Variants of an antibody Fv modeled against an AlpA family phage regulatory protein

The target was an AlpA family phage regulatory protein from Betaproteobacteria.

Target sequence (residues cited without a prefix): MTDSKAPAVASASVSQQSSRAPVVNTFQSARPKAAASLLGVGVSTFWRWAKEREDFPKARKLSSSCTVFDVQELMAWRDAQAKQ

Starting Fv (heavy chain H: and light chain L:, each numbered sequentially): VH: QVQLVESGGGVVRPGRSLRLSCAASGFTVSDATMNWVRQAPGKGLEWVAYILPGENVKYYRDSVKGRFTISRDDSKNTLYLQMNSLRTEDTAVYYCARDDGIISISSPYMDGLYVWGLGTTVTVSS VL: DIVMTQSPLSLSVTPGEPASISCRSSQSVVDPDGDIQLDWYLQKPGHSPQLLIYLGSNRYSGVPDRFSGSGSGTEYTLKISRVEAEDVGVYYCMQDYHNPDTFGQGTKLEIK

Co-folded model of the target and the binder:
């Protein structure tokens, strides 16, 4: 069991100011281990959430041997949990 | 064209500090998952730490937590390993290496540590 | 930590003969979607490691097809169908399913 230390992804995103370049989202997908690290949990907890929680972002196959998760969906889900 | 070059190794006494650098060319360090891997003399490979692209999400092997800090400087396209409170068991060749645990627009997907640096030697002895 | 155990730790092979290296993990390195989180690396004498096989069985770009990876669960094998002199070095398996990433202890391949 690991304590969740969620990274501050939303607050660390490229800042938006009228005098700066537009915010560009350069990260699209995370492998499961990286996705778990983004949420501050172990891989076992991550997969348990992915399989059991209906509101958790869905796994996507990038190829027959590669599963990824959408980074924006992961961060939105994390932020929604903080409100509960 | 893709290259990683480590520097900053040396000989130091236990308890001292060193900072290793890993200069990248041919890709942008902030677009990749960057790793440090070490190899003690005559021994096998041992993973040390990684930093995810974009955010400062980091992970360390237990034996270096609290002593080592992985970081990067995007303006210099350089990865760092700050090593404090060095011990004799930290003696090794240190490699930096790239993987794509998070896929970005500017980097092709590749699982595994598919780009390795040349290594820099750290010797910790009394 | 997941312990990765290689066997043999050393082998000598006559050029043109096959070689087989085993890697066993203390826990499964297959994720719930069936993806294998296991890589193979070669470190030639005096060089940095280089990736050979990723995700259990996929050859990295430029790796000769005489190299193949197979396995499932906790048991994995790297095979070289016909060993060549350039294959000399130390072979490592590595899992990246659980943090921390862990390597096997290495298998030294030599030419007889």
């Amino acid at each position: 069991m690991t304590d969740s230390k969620a990274p501050a992804v939303a607050s660390a995103s490229v800042s938006q100011q009228s005098s700066r370049a537009p915010v560009v989202n350069t990260f699209q997908s995370a492998r499961p281990k990286a996705a778990a690290s983004l949420l501050g949990v172990g891989v076992s907890t991550f997969w348990r959430w992915a399989k059991e929680r209906e509101d958790f972002p869905k796994a996507r196959k990038l190829s027959s041997s590669c599963t990824v998760f959408d980074v924006q969906e992961l961060m939105a889900w994390r932020d929604a949990q903080a409100k509960q | 064209q893709v290259q990683l070059v480590e520097s900053g190794g040396g000989v130091v006494r236990p308890g001292r500090s060193l900072r290793l650098s890993c200069a990248a060319s041919g890709f942008t360090v902030s677009d990749a998952t960057m790793n440090w891997v070490r190899q003690a003399p005559g021994k096998g490979l041992e993973w040390v730490a990684y930093i995810l692209p974009g955010e400062n999400v980091k992970y360390y092997r237990d034996s270096v937590k609290g002593r080592f800090t992985i970081s990067r400087d995007d303006s210099k396209n350089t990865l760092y390993l700050q090593m404090n409170s060095l011990r004799t068991e930290d003696t090794a060749v240190y490699y930096c290496a790239r993987d794509d645990g998070i896929i970005s627009i500017s980097s092709p997907y590749m699982d595994g540590l598919y780009v390795w640096g040349l290594g820099t030697t750290v010797t910790v002895s009394s | 930590d997941i312990v990765m155990t290689q066997s043999p730790l050393s082998l000598s092979v006559t050029p043109g003969e096959p070689a087989s290296i085993s890697c066993r993990s203390s826990q499964s390195v297959v994720d719930p979607d069936g993806d294998i989180q296991l890589d193979w690396y070669l470190q030639k004498p005096g060089h940095s490691p280089q990736l050979l096989i990723y995700l259990g069985s996929n050859r990295y770009s430029g790796v000769p097809d005489r190299f193949s990876g197979s396995g499932s669960g906790t048991e994995y094998t790297l095979k070289i169908s016909r060993v060549e002199a350039e294959d000399v070095g130390v072979y490592y398996c590595m899992q990246d399913y659980h943090n921390p990433d862990t390597f096997g202890q290495g298998t030294k391949l030599e030419i007889k």

All structures were computer models of the Fv with its target, and all binding outcomes were predicted from them rather than measured.

Step 1. The changes H:S104W and L:D31F, made together on the starting design, were predicted to be neutral. H:Ser104 in CDR-H3 had only grazed target Phe27, whereas the tryptophan lay against Gln28. In CDR-L1, the phenylalanine kept the aspartate's contact with Trp47 and also reached Pro32 and Val43. Contacts of other Fv residues with Lys33, Ala34 and Val43 were lost, possibly cancelling these gains. The starting design remained the template, the best design so far and the basis for the next step.

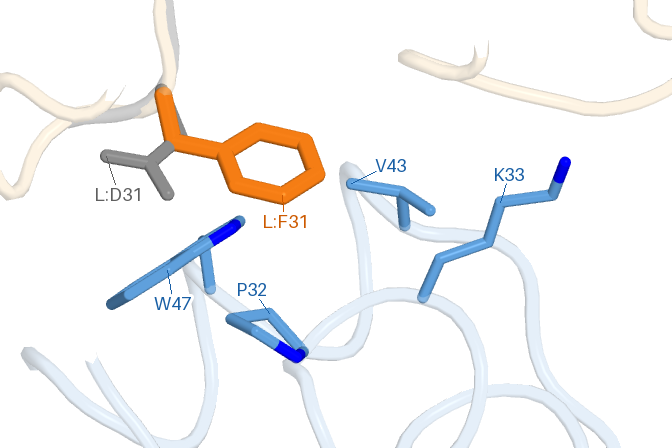
L:D31F beside target Pro32, Lys33, Val43 and Trp47, with the earlier binder overlaid on the new pose, the old side chain gray, the new one orange and target residues blue. Each close-up shows one of several predicted models, with close polar atoms joined by dashes; the text follows the consensus of the predictions, so the two can differ.

Step 2. Pairing H:E55L with L:P32V was predicted to be deleterious, and neither was kept. H:Glu55 in CDR-H2 had brushed Val9, Ala12 and Ser13, while L:Pro32 in CDR-L1 had rested on Trp47. The variant could not be placed reliably on the target, so no new contacts were available to explain the result.

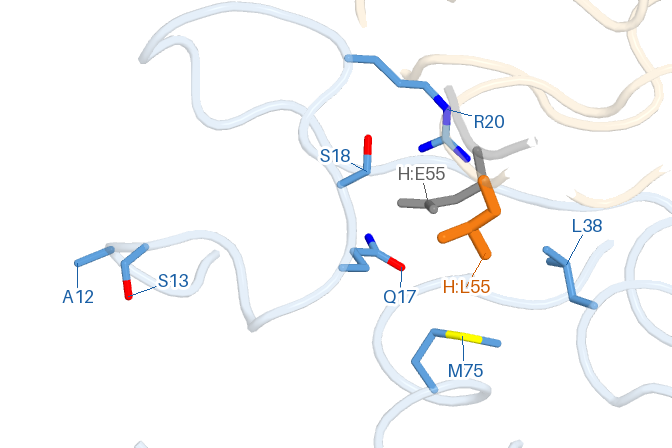
H:E55L shown with target residues including Ala12, Ser13 and Leu38.

Step 3. H:D111F in CDR-H3 was predicted to be beneficial and entered the template. The aspartate had formed a salt bridge with Arg31, and the phenylalanine instead packed against Arg31 and Cys66. The Fv shifted, H:Tyr109 lost its contacts with both residues, and L:Asp96 became the arginine's salt-bridge partner. An aromatic ring can lie along an arginine side chain while covering a nearby cysteine, which probably suited this site better than a carboxylate did.

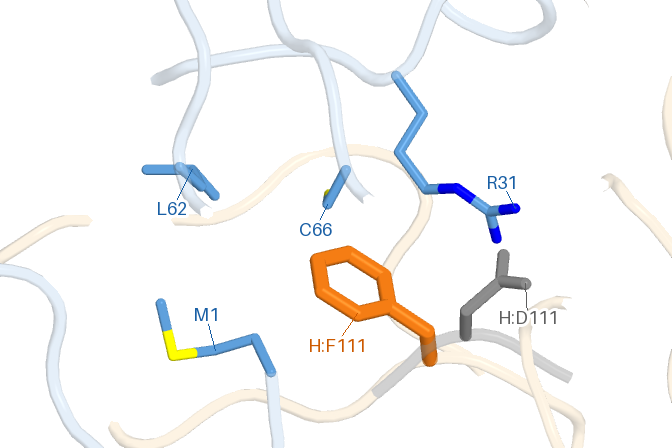
H:D111F with target Met1, Arg31, Leu62 and Cys66.

Step 4. The prediction for H:I103D in CDR-H3 was deleterious, and the template was retained. Both residues made a main-chain hydrogen bond to the backbone of Ser29, but only the isoleucine packed against the strand residues Ser29 and Leu62. H:Val57 also lost contact with Leu38. A short, charged side chain was probably a poor neighbor for the nonpolar Leu62.

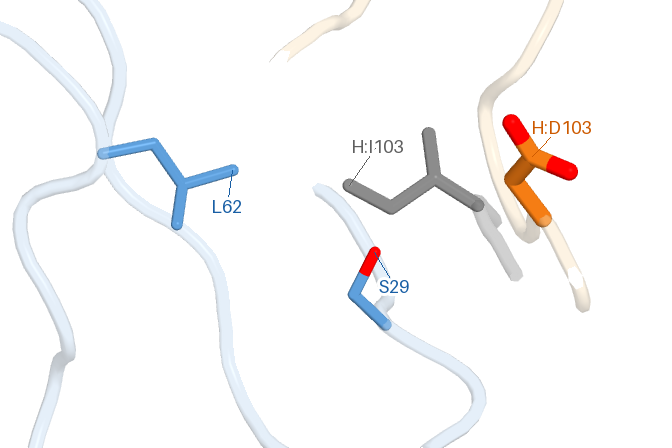
H:I103D with target Ser29 and Leu62.

Step 5. Together, H:I103Y and H:S107Y were predicted to be deleterious and were not carried forward. H:Tyr103 preserved the isoleucine's backbone hydrogen bond and its packing with Ser29 and Leu62. Farther along CDR-H3, neither H:Ser107 nor its replacement touched the target consistently. The Fv moved on the target, but the contacts neither explained the decline nor assigned it to one change.

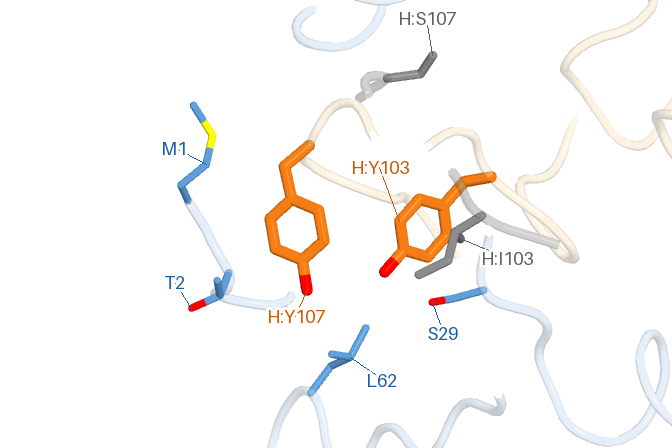
H:I103Y and H:S107Y with target Met1, Thr2, Ser29 and Leu62, the earlier binder overlaid on the new pose.

Step 6. H:F111E had a deleterious predicted effect, so the phenylalanine stayed. The glutamate lay against Arg31 and formed a salt bridge with it, but the Cys66 contact disappeared and the Fv shifted. Both acidic residues had now ranked below phenylalanine here, suggesting that packing across Arg31 and Cys66 was worth more than charge pairing from this position.

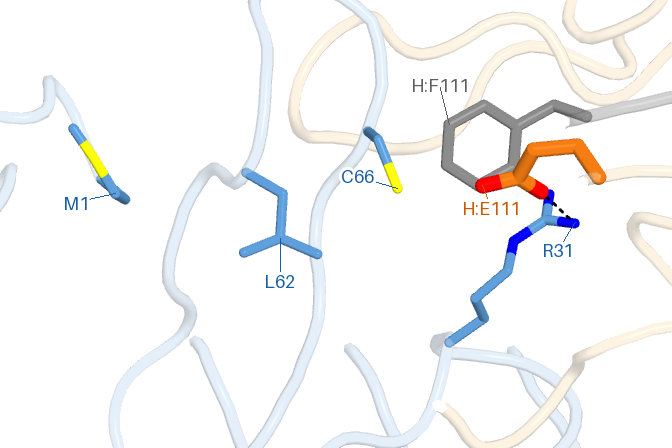
H:F111E with target Met1, Arg31, Leu62 and Cys66.

Step 7. In CDR-L1, L:D33M was predicted to be beneficial and was adopted. The aspartate had touched Trp47 and hydrogen-bonded to Thr67. Methionine gave up that bond but fitted against Trp47, Ala59, Lys61 and Thr67. Its long, flexible side chain probably matched the nonpolar surface offered by an indole ring, methyl groups and the hydrocarbon stem of a lysine.

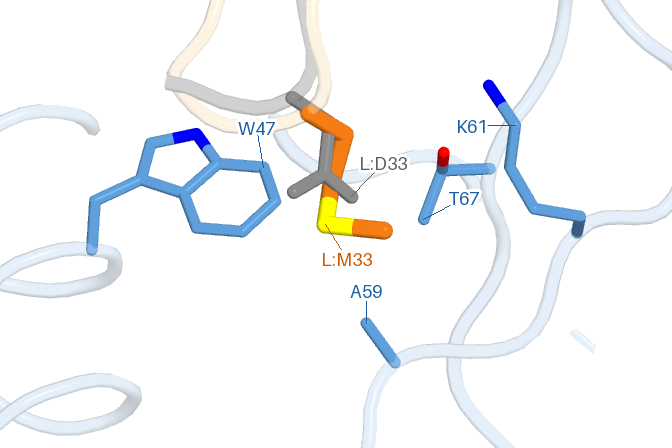
L:D33M with target Trp47, Ala59, Lys61 and Thr67.

Step 8. The combination of H:G101Q and L:H98D was predicted to be beneficial, and both joined the template. In CDR-H3, the glutamine kept the glycine's backbone hydrogen bond with Arg31. In CDR-L3, the aspartate touched Val43 as the histidine had and added a hydrogen bond to its backbone. Elsewhere, H:Tyr50 gained packing with Lys33 and L:Pro32 with Lys51, while H:Ile102 lost it with Ala34 and Leu38, and H:Ile103 with Ser29. Carboxylates are good partners for exposed backbone amides, so the new bond may have helped, but neither change was tested alone.

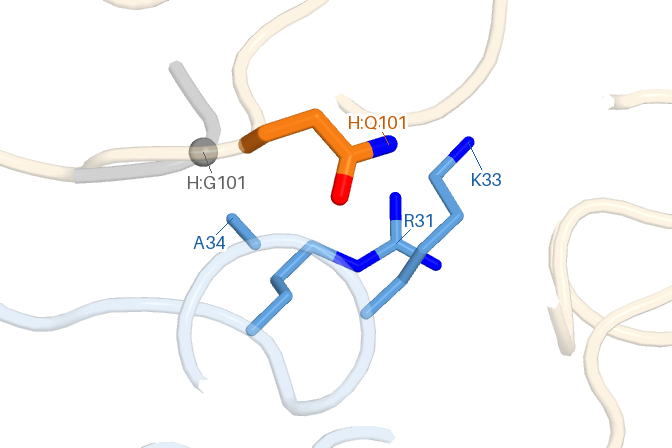
H:G101Q with target Arg31, Lys33 and Ala34.

Step 9. H:I102D was predicted to be deleterious and was set aside. This CDR-H3 isoleucine had nestled against Gln28, Ala30 and Val71, whereas the aspartate only skimmed Ser29 and Ala30. The likely cost was the exchange of nonpolar packing for a charge with no partner.

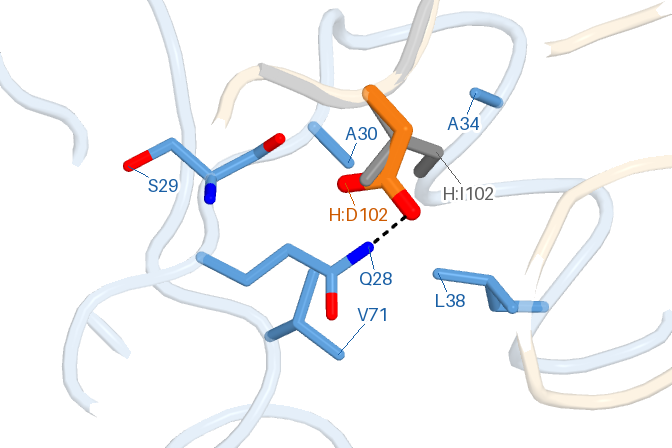
H:I102D with target Gln28, Ser29, Ala30, Ala34, Leu38 and Val71.

Step 10. For L:D96L in CDR-L3 the prediction was neutral, leaving the template as it was. The salt bridge to Arg31 gave way to marginal contact with Arg31 and Lys33, and L:Gln37 lost its hydrogen bond to Arg31. These polar interactions appeared dispensable, although a new contact between H:Val57 and Leu38 may have offset their loss.

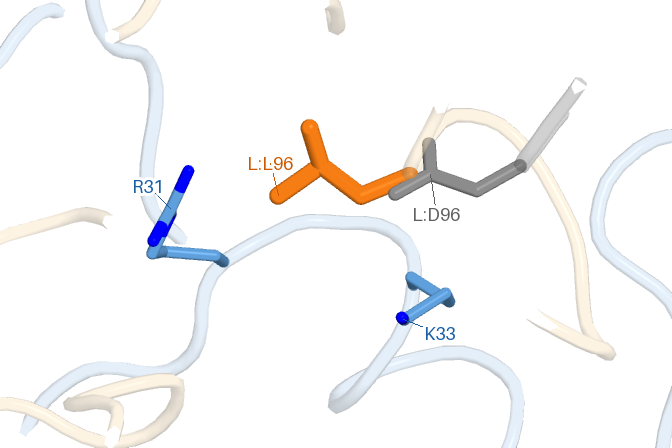
L:D96L with target Arg31 and Lys33.

Step 11. H:I105L in CDR-H3 was predicted to be neutral and was not adopted. The isoleucine had made only glancing contact with Ala8 and Phe27, as the leucine did with Phe27 and Leu62. Exchanging similar side chains at so loosely engaged a position presumably altered little.

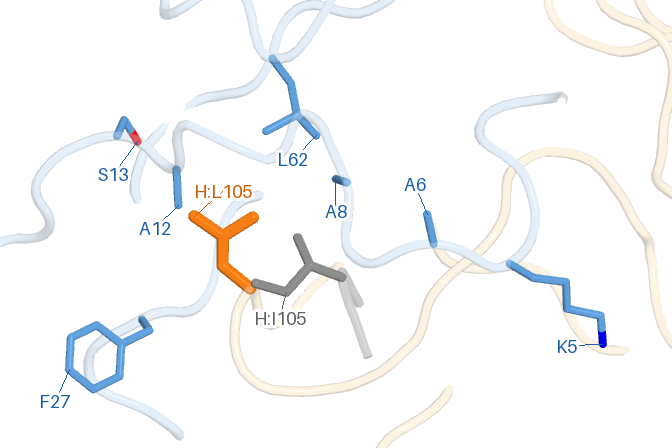
H:I105L with target residues including Ala8, Phe27 and Leu62.

Step 12. Combining H:D100W with H:I102D was predicted to be strongly deleterious, and the pair was discarded. H:Asp100 had lightly touched Arg31, and the tryptophan did no more than that at Ser29. H:Asp102 held no steady contact in place of the isoleucine's packing with Gln28, Ala30 and Val71. The Fv shifted, H:Tyr109 left Leu62, and the backbone hydrogen bonds from H:Gln101 to Arg31 and from H:Ile103 to Ser29 broke. Those bonds had survived H:I102D alone, so the larger penalty probably reflected disrupted backbone pairing between CDR-H3 and the target.

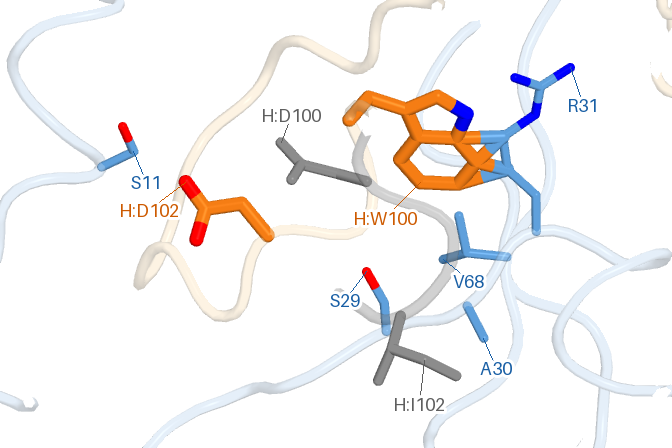
H:D100W and H:I102D with target Ser11, Ser29, Ala30, Arg31 and Val68, the earlier binder overlaid on the new pose.

Step 13. A neutral outcome was predicted for H:Y59F in CDR-H2, and the template kept its tyrosine. That residue had no consistent contact with the target, and the phenylalanine only just reached Ser37, so the hydroxyl group seemed unimportant. An added salt bridge between L:Asp96 and Lys33 brought no evident net gain.

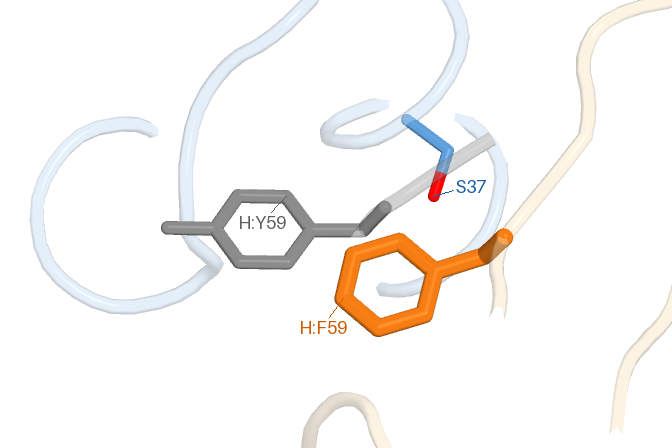
H:Y59F with target Ser37.

Step 14. H:S104T and L:D35Y were jointly predicted to be deleterious and were dropped. The threonine grazed Phe27 just as the serine had. In CDR-L1, L:Asp35 had formed a salt bridge with Lys61 and hydrogen bonds to the backbone and side chain of Thr67, while resting on Ser65 and Cys66. The tyrosine lay against Lys61, Ser64, Ser65 and Cys66 without those polar bonds. H:Met110 also replaced H:Phe111 against Arg31 and Cys66. Loss of the aspartate's network was the likelier cause, although the step did not isolate it.

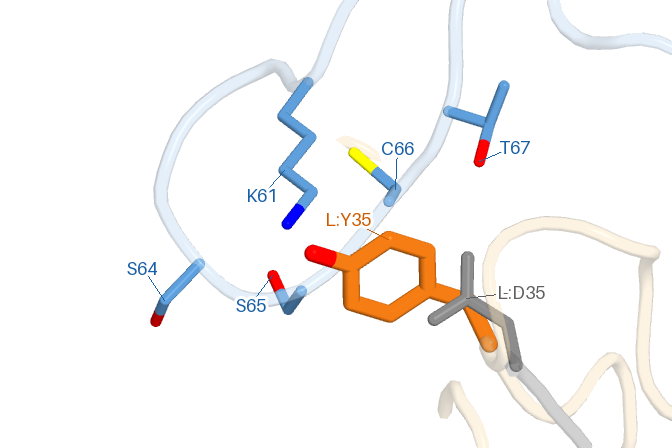
L:D35Y with target Lys61, Ser64, Ser65, Cys66 and Thr67.

Step 15. H:Q101Y with H:I103F was predicted to be neutral, and the template stood. Both positions kept their backbone hydrogen bonds. The tyrosine added packing with Arg31, Lys33 and Ala34 and a hydrogen bond to Lys33, while the phenylalanine covered Ser29, Leu62 and Val68. Aromatic rings were thus accommodated, but the contacts did not explain why the broader interface ranked no higher.

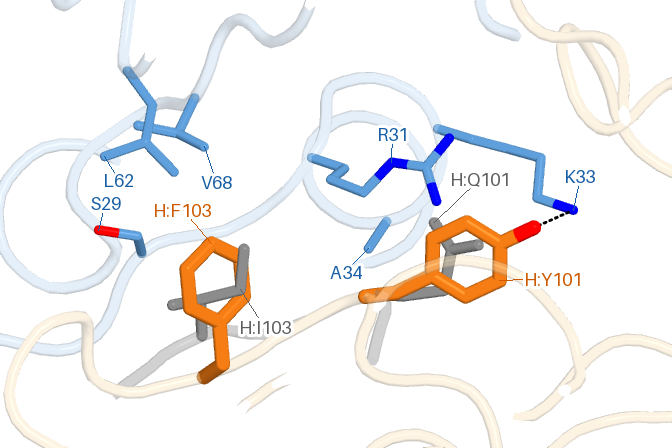
H:Q101Y and H:I103F with target Ser29, Arg31, Lys33, Ala34, Leu62 and Val68, the earlier binder overlaid on the new pose.

Step 16. The CDR-H3 change H:Y109F was predicted to be neutral and was not retained. Either ring lay against Leu62, which suggested that the aromatic surface supplied the contact and the hydroxyl added little in this template.

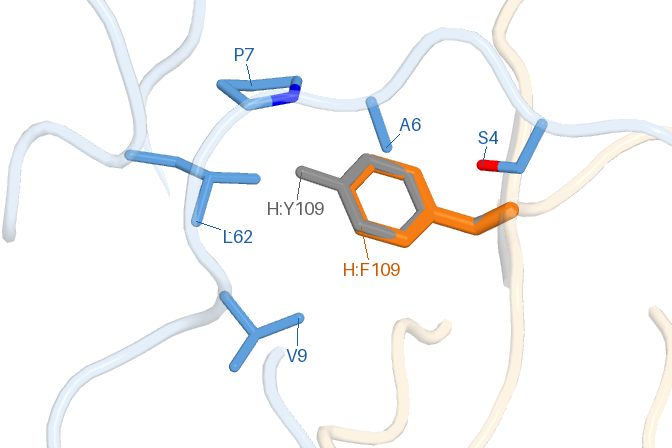
H:Y109F with target Ser4, Ala6, Pro7, Val9 and Leu62, the earlier binder overlaid on the new pose.

Step 17. Introduced together, H:M110L and L:Q37Y gave a neutral prediction, and the template was unchanged. In CDR-H3, the leucine lost the methionine's contact with target Met1. In CDR-L1, the glutamine's hydrogen bond to Arg31 was replaced by tyrosine packing with Arg31 and Pro32. H:Gln101 and H:Ile103 also gained packing, so gains and losses may have balanced.

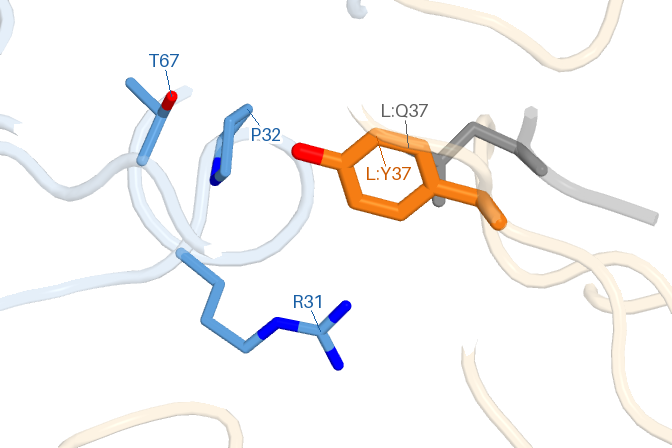
L:Q37Y with target Arg31, Pro32 and Thr67.

The best design overall was the template established in step 8, carrying H:G101Q, H:D111F, L:D33M and L:H98D. Its predicted binding ranked far above that of the starting design, and its interface was modeled with confidence.

Final Fv: VH: QVQLVESGGGVVRPGRSLRLSCAASGFTVSDATMNWVRQAPGKGLEWVAYILPGENVKYYRDSVKGRFTISRDDSKNTLYLQMNSLRTEDTAVYYCARDDQIISISSPYMFGLYVWGLGTTVTVSS VL: DIVMTQSPLSLSVTPGEPASISCRSSQSVVDPMGDIQLDWYLQKPGHSPQLLIYLGSNRYSGVPDRFSGSGSGTEYTLKISRVEAEDVGVYYCMQDYDNPDTFGQGTKLEIK

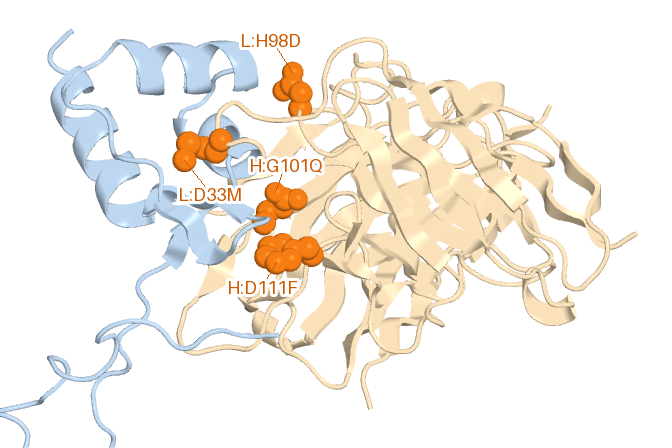
The whole final complex, with the target pale blue, the binder pale orange and side chains that differ from the start as orange spheres.

Taken together, the predictions favored a CDR-H3 whose backbone paired with target Arg31 and Ser29 through H:Gln101 and H:Ile103, supported by nonpolar side chains. These included H:Ile102 against Gln28, Ala30 and Val71, an aromatic ring at H:109 against Leu62, and H:Phe111 across Arg31 and Cys66. In the light chain they favored a flexible nonpolar residue, L:Met33, between Trp47 and Lys61. Paired changes also pointed, less directly, to small acidic residues where polar partners were available: L:Asp35 at Lys61 and Thr67, and L:Asp98 at the Val43 backbone. H:Tyr50, H:Leu52, H:Val57, L:Asn99 and L:Asp101 engaged the helical surface from Lys33 to Leu38 but were never varied.

The predictions disfavored aspartate at H:102 or H:103 and either acidic residue at H:111, even with a salt bridge to Arg31. They also disfavored the pairs H:E55L with L:P32V, H:I103Y with H:S107Y, and H:S104T with L:D35Y. Conservative changes at H:59, H:105 and H:109 were tolerated, and extra aromatic contact did not reliably help. The largest predicted penalty accompanied the loss of CDR-H3 backbone pairing with Ser29 and Arg31, suggesting that this was the feature most worth preserving.